# Side-chain replacements in an antibody Fv against ribosome-binding factor A

The target is ribosome-binding factor A from the Parcubacteria group: MSHNAERLASFLGREVTEFLLRHAVMPEGAFFSVSRVLLDNALDKAQVFILIFPDKLAHESFTEIKHSEREVRKYIASRLKRHKIPHIKFVLDTTQTKQVRLEKLLENIENN

The starting Fv, numbered sequentially along each chain, is: VH: QITLKESGPTLVKPTQTLTLTCTVSGFSLTDYNIHWIRQPPGKALEWLGVIAGSGYTRYNAAFMSRLTITKDNSKNQVVLTMNNMDPVDTATYYCARLGFGGTGTDYWGQGTLVTVSS VL: DIQMTQSPSSLSASVGDRVTITCKASQDISNSLAWYQQKPGKAPKLLIYDASNRATGVPDRFSGSGYGTDFTFTISSLQPEDIATYFCQQYRRYPLTFGQGTKLEIK

A model of the two together, with the target as the first chain:
């Protein structure tokens, strides 16, 4: 991945996290994390992977996050000094390491 | 032009239920969150709750036992219902579409003063 | 809930003075902090978002700074039309919470 693609992916991860913290209306007790951002070669499309827990709240929470795809792009456009703004698609992260990621996220919330 | 306007009764007796309607124009309620916020005379603003574009709601815990927010997307209306009103609930009630840095702007209704008195 | 403590509660200054208002959050809110101006009988008007960015159409004399828990709002050269109450507001976590306000008067 090029340095430009890595910088854009990191920027998108931070900005999407802030947008969702501010705007996502999720069930009380639901937590999320952006686990990775994948850009296409043209930097036109970004897949933003969302880890959500507890698992019982994941689908309901992801539904609310998904509703914001168009608005998150407007948010990114207001903050990114590029001619071309990637289209954002959210993907629910359901990897086999859900328990390990849950423990790490809860530790970060408790320590921060 | 984007506008929000609160309407409803200005005088309510203790124990009665308050119903306020926020009528919006210039945007779709399916695309934006609408917040209800109140301000008692001479005091700080208090956030009451939010209804998302999807219809999902979240309430301030201090009010959630007596607060309901609903909407009708086709009528461009968001409705606040607050049960068991008390004189301490006397306040100006606002509906708002908050930008949180996205566009660098907010849209607030003009507010409606609701007095709760015997 | 994140409490916002604002100071001073009132302030009197002369036209042309530099005015500074502070806001302290009970928890780290990063830069998720707005400053509002409110005149009597009116809804709040957004002046500053993300702690330091001016909202559209807001004069250059208004500025903000800070990160984490300690935030500062400044009017570099006070104008007569700046008579109002000023509030901070955090939007890091629900419930949204507001400072109690600073009432600004002109001497």
């Amino acid at each position: 991945m090029s340095h430009n693609a890595e910088r854009l992916a990191s920027f998108l991860g931070r900005e999407v996290t802030e947008f969702l913290l501010r705007h996502a209306v999720m069930p009380e007790g639901a937590f999320f994390s952006v686990s990775r951002v994948l850009l296409d070669n043209a930097l036109d499309k970004a897949q933003v992977f969302i880890l959500i827990f507890p698992d019982k709240l994941a689908h309901e929470s992801f539904t609310e996050i998904k509703h914001s795809e168009r608005e998150v792009r407007k948010y990114i456009a207001s903050r990114l000094k590029r001619h071309k703004i990637p289209h954002i698609k959210f993907v629910l992260d359901t990897t086999q390491t859900k328990q390990v990621r849950l423990e790490k996220l809860l530790e970060n919330i408790e320590n921060n | 032009q984007i506008t929000l306007k609160e309407s409803g009764p200005t005088l309510v007796k203790p124990t009665q239920t308050l119903t306020l309607t926020c009528t919006v124009s210039g945007f779709s309620l399916t695309d934006y969150n609408i917040h209800w916020i109140r301000q008692p005379p001479g005091k700080a603003l208090e956030w009451l709750g939010v209804i998302a574009g999807s219809g999902y709601t979240r309430y301030n815990a201090a009010f959630m036992s007596r607060l309901t927010i609903t909407k009708d997307n086709s009528k461009n209306q968001v409705v606040l219902t607050m049960n068991n009103m008390d004189p301490v609930d006397t306040a100006t009630y606002y509906c708002a579409r908050l930008g949180f840095g996205g566009t660098g702007t907010d849209y607030w209704g003009q507010g409606t003063l609701v007095t709760v008195s015997s | 809930d994140i409490q916002m403590t604002q100071s001073p509660s009132s302030l009197s200054a002369s036209v042309g003075d530099r005015v500074t208002i502070t806001c302290k959050a009970s928890q780290d809110i990063s830069n998720s902090l707005a400053w509002y101006q409110q005149k009597p009988g009116k809804a709040p008007k957004l002046l500053i978002y993300d702690a330091s960015n001016r909202a559209t159409g807001v004069p250059d004399r208004f500025s903000g700074s800070g990160y984490g828990t300690d935030f500062t709002f400044t009017i570099s050269s006070l104008q007569p039309e700046d008579i109002a109450t000023y509030f901070c507001q955090q939007y890091r976590r629900y419930p949204l919470t507001f400072g109690q306000g600073t009432k600004l008067e002109i001497k």

All the structures and outcomes here come from computed models judged at the binding interface, and none has been measured.

## Variant 1

Relative to the starting design, heavy-chain G101->F + light-chain Y94->S greatly weakens the predicted association. The glycine in CDR-H3 only grazes target Y75 and R79, while the tyrosine in CDR-L3 brushes target R22 through V25. The variant has no reliable pose, so its contacts cannot be read. A phenyl ring may crowd CDR-H3, but either replacement could be responsible.

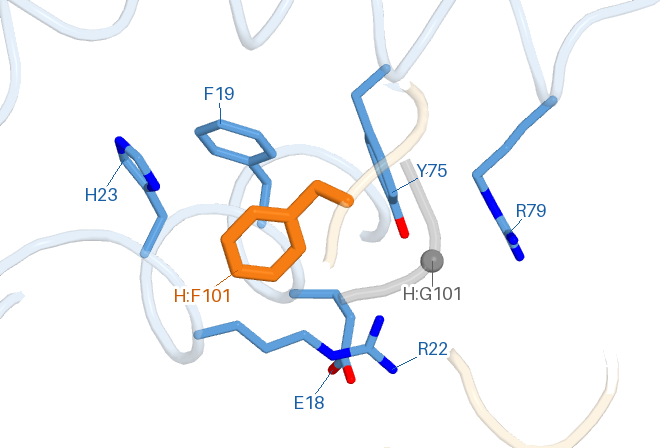
Heavy-chain G101->F, with the old side chain gray, the new one orange, and target residues including R22, Y75 and R79 blue. The close-ups each come from a single predicted structure, whose polar contacts are dashed; the text goes by what most predictions agree on, which may be fewer bonds.

## Variant 2

Carrying heavy-chain L98->R, the modelled complex appears more stable than the start, and this becomes the current lead. The leucine in CDR-H3 grazes target H23, and the arginine makes equally faint contact with target R22.

The larger changes are elsewhere. Heavy-chain F100 leaves target R22 to lie against target K74 and Y75, and heavy-chain D31 loses its salt bridge to target R70. The benefit may therefore come from reseating the loop.

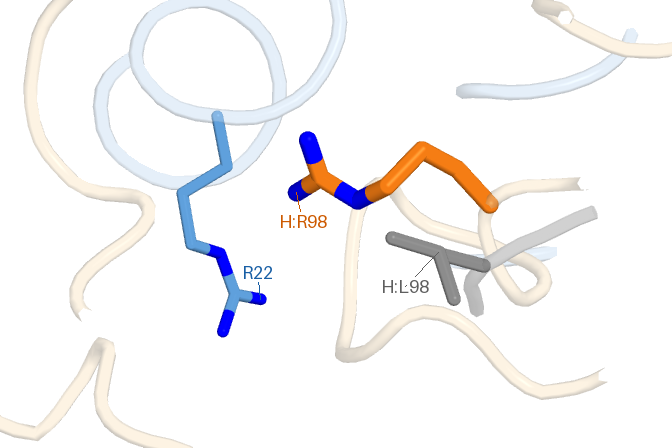
Heavy-chain L98->R beside target R22.

## Variant 3

As far as predicted binding goes, heavy-chain N33->L + G102->T is severely detrimental. In the current lead, N33 in CDR-H1 hydrogen-bonds to the backbone of target H23, and G102 in CDR-H3 skims target R22 and H23. Leucine cannot make that bond, and threonine adds a branched side chain where room may be short. With no dependable pose, neither explanation can be checked.

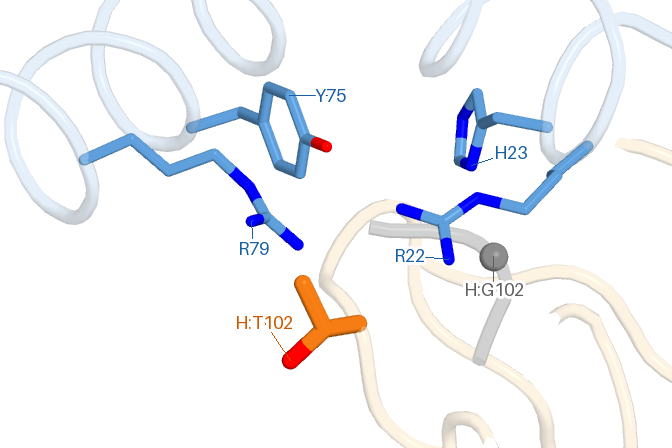
Heavy-chain G102->T, superposed on the parent design's pose, with target R22, H23, Y75 and R79.

## Variant 4

Relative to the current lead, light-chain Y94->N weakens the predicted association. The tyrosine touches target A24 and V25 only lightly, but the asparagine holds no consistent contact at all. New packing between heavy-chain R58 and target V25 does not compensate. A large ring probably fills this edge of the site better than a short amide.

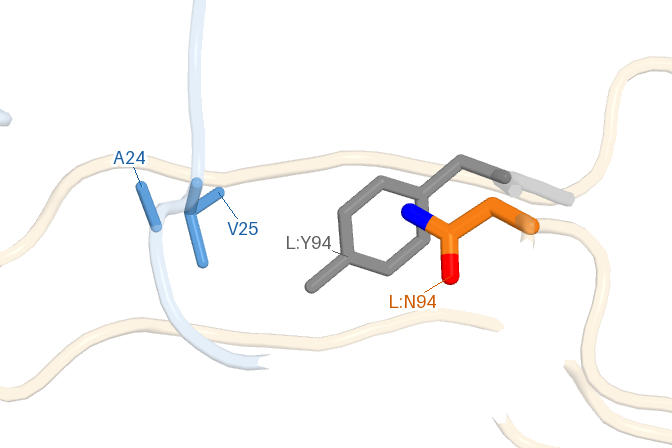
Light-chain Y94->N beside target A24 and V25.

## Variant 5

With heavy-chain T105->L + light-chain N31->Y, the modelled complex appears far more stable than the current lead, and both replacements are carried forward. The asparagine in CDR-L1 hardly reaches target R22, whereas the tyrosine both packs against and hydrogen-bonds to target Y75 and R79. A ring tipped with a hydroxyl suits these helix residues, which each offer a flat surface and a polar group.

Heavy-chain R98 also settles against target H23, and the backbone of heavy-chain T30 bonds to target H67, while heavy-chain N33 and R58 lose bonds to the target backbone. Heavy-chain position 105 has no persistent target contact before or after. The tyrosine is thus the likelier contributor, though the leucine could help shape CDR-H3.

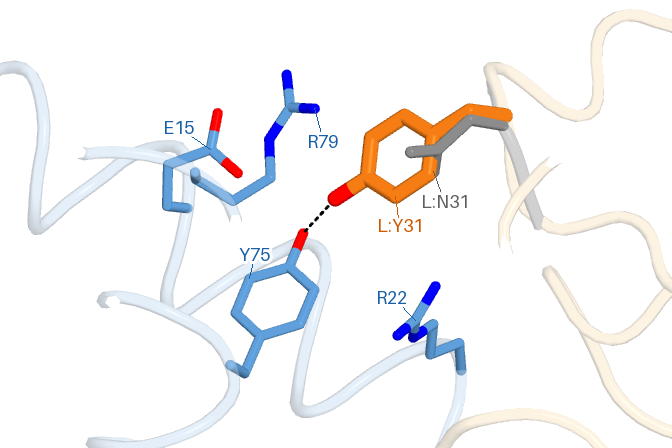
Light-chain N31->Y, with the parent binder superposed on the variant's pose, among target E15, R22, Y75 and R79.

## Variant 6

For binding the target, light-chain Y31->Q + D50->Y is predicted to be highly detrimental. The pair removes the ring lying against target Y75 and R79, along with the CDR-L2 carboxylate that pairs with target R22. The variant cannot be placed with confidence. Either loss could plausibly matter on this arginine-rich surface.

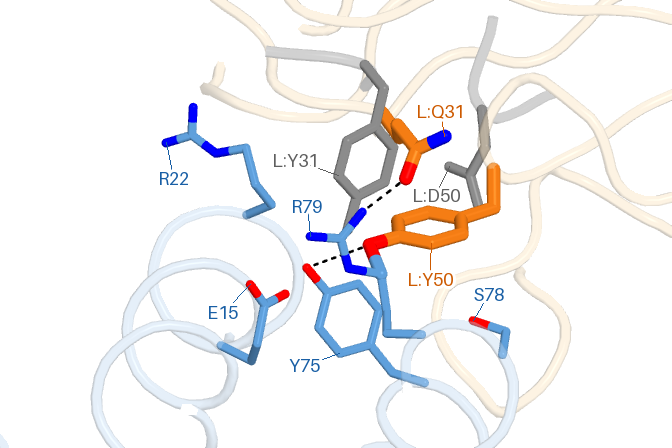
Light-chain Y31->Q + D50->Y with target residues including R22, Y75 and R79.

## Variant 7

Compared with the current lead, heavy-chain G101->S + light-chain Y31->N sharply weakens the computed association. The glycine's backbone bond to target E71 gives way to glancing serine contacts with target K74, Y75 and S78. The asparagine bonds to target R22 but gives up the tyrosine's hold on target Y75 and R79, and light-chain Y91 stops packing against target R22. Both positions lose interactions, so the cost cannot be assigned to one.

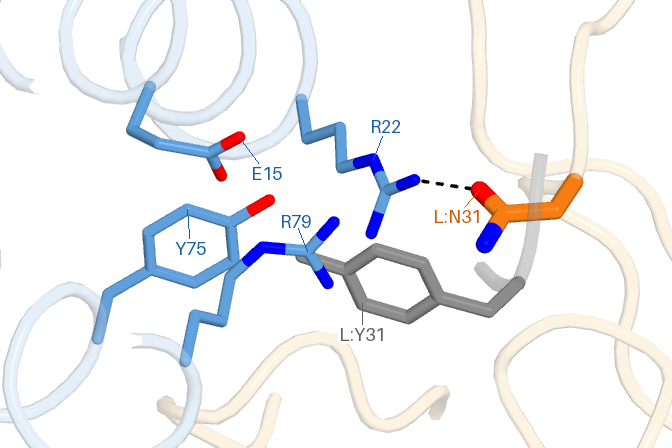
Light-chain Y31->N with target E15, R22, Y75 and R79.

## Variant 8

Carrying heavy-chain G101->H, the modelled complex appears much less stable than the current lead. The histidine does pack against target K74 and Y75, but its backbone bond switches from target E71 to target R22. Heavy-chain R98 comes away from target H23, and heavy-chain T30 loses its bond to target H67. Making room for the ring seems to displace the loop, at a cost the new packing cannot repay.

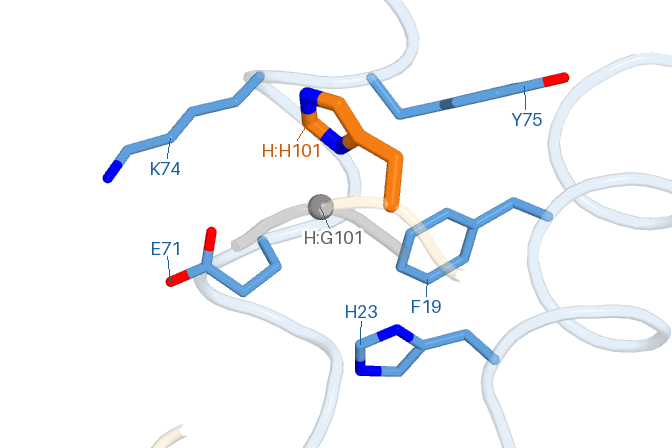
Heavy-chain G101->H with target residues including H23, E71, K74 and Y75.

## Variant 9

In terms of predicted binding, heavy-chain R98->Q is strongly detrimental. Glutamine keeps the bond to the backbone of target R22 and removes a close approach of two positive charges, which might look attractive. However, it loses the packing on target H23, while heavy-chain F100 leaves target R70 and E71 and heavy-chain G101 loses its bond to target E71. The long arginine apparently supports the arrangement of CDR-H3 enough to outweigh any repulsion.

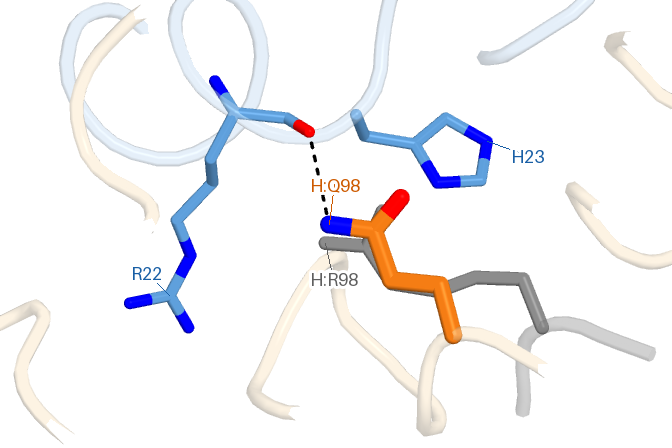
Heavy-chain R98->Q beside target R22 and H23.

## Variant 10

Relative to the current lead, heavy-chain A52->N + F100->E weakens the predicted association. In CDR-H2, the asparagine keeps the alanine's packing on target V25 and adds hydrogen bonds to that residue's backbone and to target E64. The glutamate exchanges the ring's broad contact with target R70, E71 and K74 for a salt bridge to K74.

Heavy-chain R98 also loses its packing on target H23. An exposed ion pair may be poor compensation for aromatic packing, although the two replacements are not separated here.

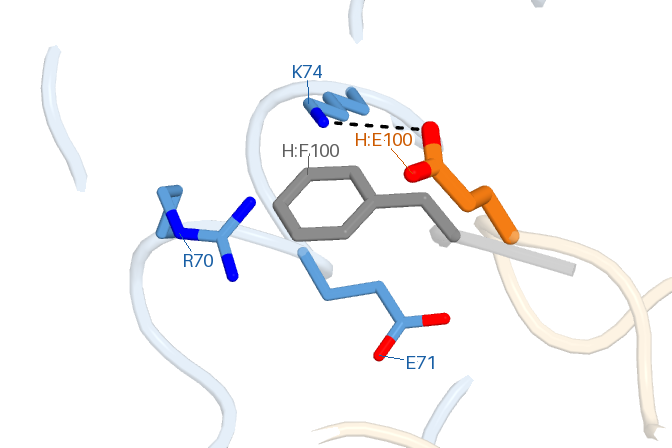
Heavy-chain F100->E with target R70, E71 and K74.

## Variant 11

With heavy-chain G102->H + light-chain Y94->H, the modelled complex appears far less stable than the current lead. In the lead, the glycine's backbone bonds to target R22, and the tyrosine rests on target H23 and bonds to its backbone. No trustworthy pose emerges for the variant. Crowding at the glycine position is a reasonable guess, but either histidine could disturb this part of the site.

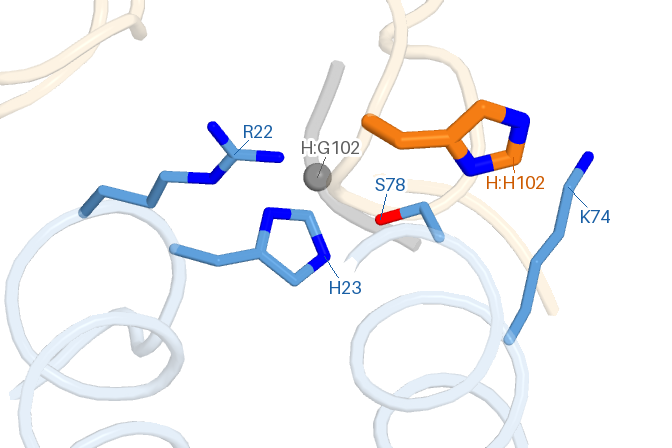
Heavy-chain G102->H, superposed on the parent design's pose, with target R22, H23, K74 and S78.

## Variant 12

As far as predicted binding goes, heavy-chain A52->S is beneficial, and the variant becomes the current lead. Serine preserves the alanine's packing against target V25 and adds a hydrogen bond to target E64. Nearby, heavy-chain Y56 gains contact with target T63. The hydroxyl seems small enough to reach the carboxylate without disturbing the fit against the valine.

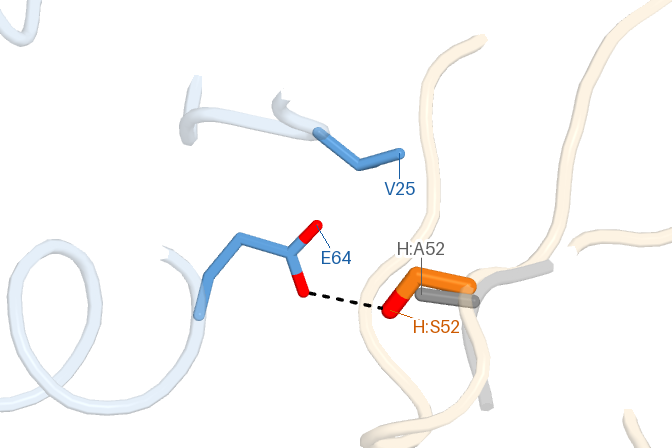
Heavy-chain A52->S with target V25 and E64.

## Variant 13

Against the current lead, heavy-chain R98->K + F100->L greatly weakens the computed association. Lysine retains the bond to the backbone of target R22 but not the packing on target H23. Leucine reaches only target E71, where phenylalanine also covers R70 and K74. Light-chain R93 loses its contacts with target E18 and L21 as well. Preserving charge and hydrophobicity is not enough, which suggests that the flat shape of one or both side chains matters.

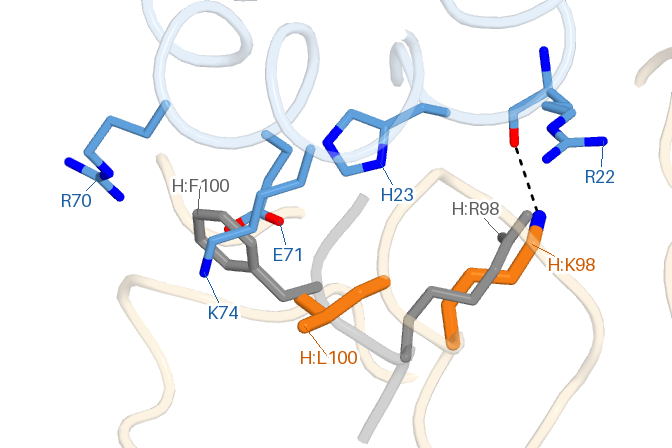
Heavy-chain R98->K + F100->L with target R22, H23, R70, E71 and K74.

## Variant 14

Carrying heavy-chain S52->D + F100->A, the modelled complex appears much less stable than the current lead. Its pose is uncertain, so any explanation rests on chemistry. Aspartate would put a negative charge beside target E64, the serine's bonding partner, and alanine removes the ring that covers target R70, E71 and K74.

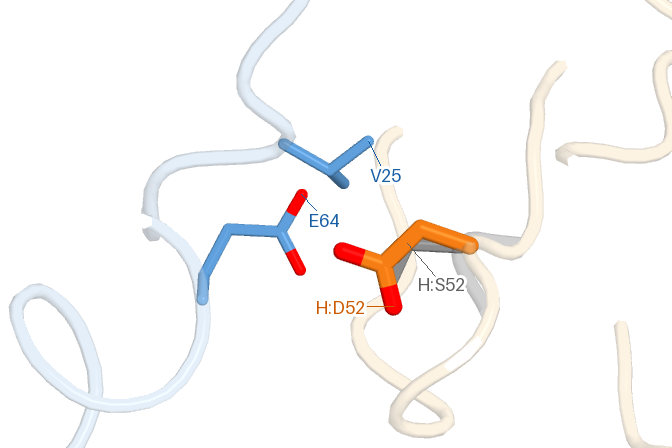
Heavy-chain S52->D, superposed on the parent design's pose, with target V25 and E64.

## Variant 15

For binding the target, heavy-chain G101->S alone is predicted to be severely detrimental. Like the glycine, the serine bonds to target E71, and it adds packing on target Y75 and a backbone bond to target R22. Yet heavy-chain S54 loses its packing on target H67, and light-chain Y94 loses its bond to target H23. The local contacts do not explain so large a penalty. Glycine may permit a loop conformation that even a small side chain disfavors.

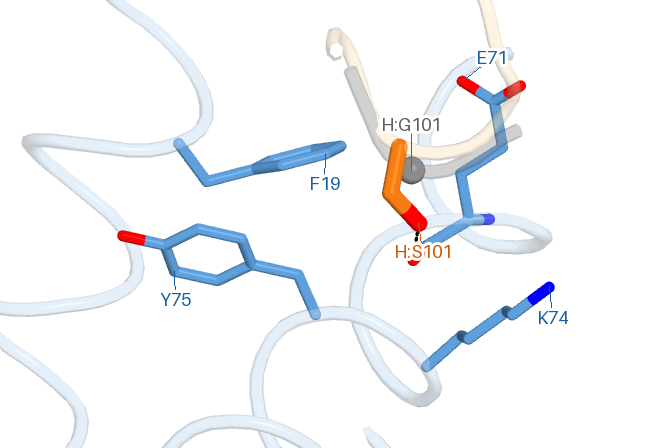
Heavy-chain G101->S with target F19, E71, K74 and Y75.

## Variant 16

Relative to the current lead, light-chain Y94->F leaves the predicted association essentially unchanged, and the tyrosine stays. Phenylalanine cannot bond to the backbone of target H23 and only brushes target R22, H23 and A24. Given the poorer result with asparagine, the ring's bulk seems to matter more than its hydroxyl.

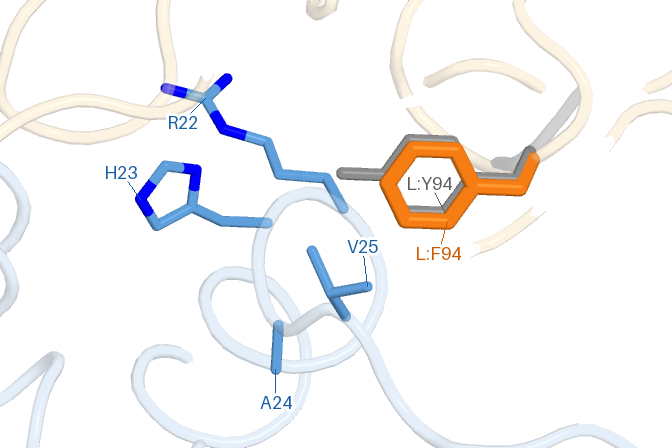
Light-chain Y94->F beside target R22, H23 and A24.

## Variant 17

With heavy-chain R58->L, the modelled complex appears about as stable as the current lead, which is retained. The arginine in CDR-H2 forms a salt bridge to target E28, whereas leucine merely skims target V25, M26 and E28. That bridge to a target loop probably contributes little, as is common when water competes for both charges.

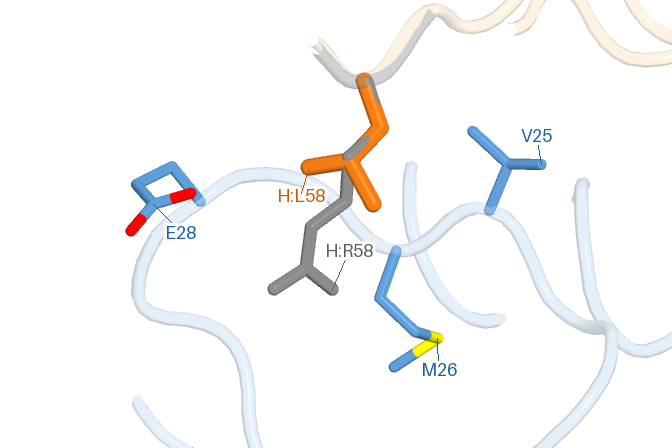
Heavy-chain R58->L beside target V25, M26 and E28.

## Variant 18

In terms of predicted binding, heavy-chain S52->R + G99->L is highly detrimental. The serine fits against target V25 and bonds to target E64, while the glycine in CDR-H3 just touches target E71. Both replacements add considerable bulk, and no convincing pose results. Arginine could in principle pair with target E64, but one or both sites may lack the room.

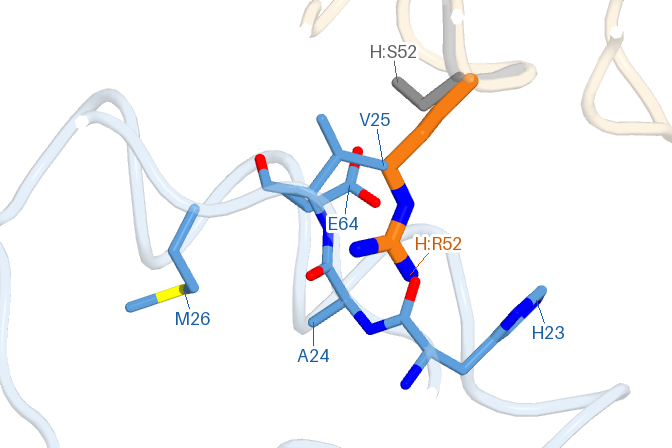
Heavy-chain S52->R, superposed on the parent design's pose, with target H23 through M26 and E64.

## The final design and what the target wants

The best design is variant 12, which carries heavy-chain A52->S + L98->R + T105->L and light-chain N31->Y. Its interface is modelled with confidence, and its predicted binding is far better than that of the start.

Its sequence is: VH: QITLKESGPTLVKPTQTLTLTCTVSGFSLTDYNIHWIRQPPGKALEWLGVISGSGYTRYNAAFMSRLTITKDNSKNQVVLTMNNMDPVDTATYYCARRGFGGTGLDYWGQGTLVTVSS VL: DIQMTQSPSSLSASVGDRVTITCKASQDISYSLAWYQQKPGKAPKLLIYDASNRATGVPDRFSGSGYGTDFTFTISSLQPEDIATYFCQQYRRYPLTFGQGTKLEIK

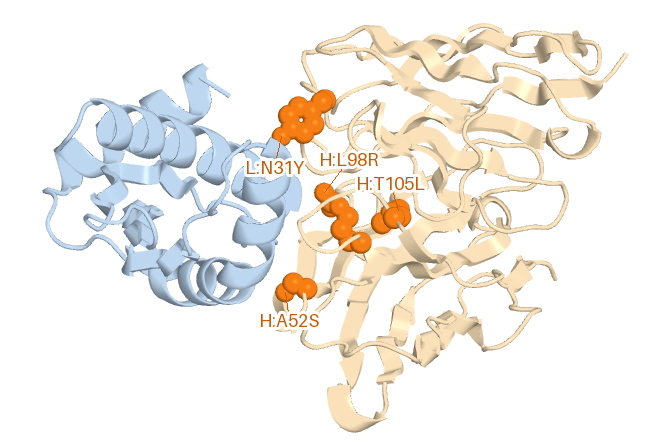
The whole final complex, with the target pale blue, the binder pale orange, and side chains that differ from the start as orange spheres.

The predictions favor a binder that surrounds target R22 and H23 while covering the helix from target R70 to R79. Around R22, they place an acid at light-chain 50, a small hydrogen-bonding residue at light-chain 32 and a ring at light-chain 91, with light-chain R92 and R93 pairing with nearby target E18. Against H23, they favor arginine at heavy-chain 98 and tyrosine or phenylalanine at light-chain 94.

Along the helix, phenylalanine at heavy-chain 100 and tyrosine at light-chain 31 look preferable, although both are tested only in paired replacements. Heavy-chain 52 suits a small hydroxyl side chain between target V25 and E64, while heavy-chain 58 can give up its charge.

The clearest thing to avoid is a side chain at heavy-chain 101, where even serine is costly. Paired replacements suggest similar caution at heavy-chain G99 and G102, and with charged residues at heavy-chain 52. Overall, the predictions favor added contacts that leave CDR-H3 seated as it is in the final design.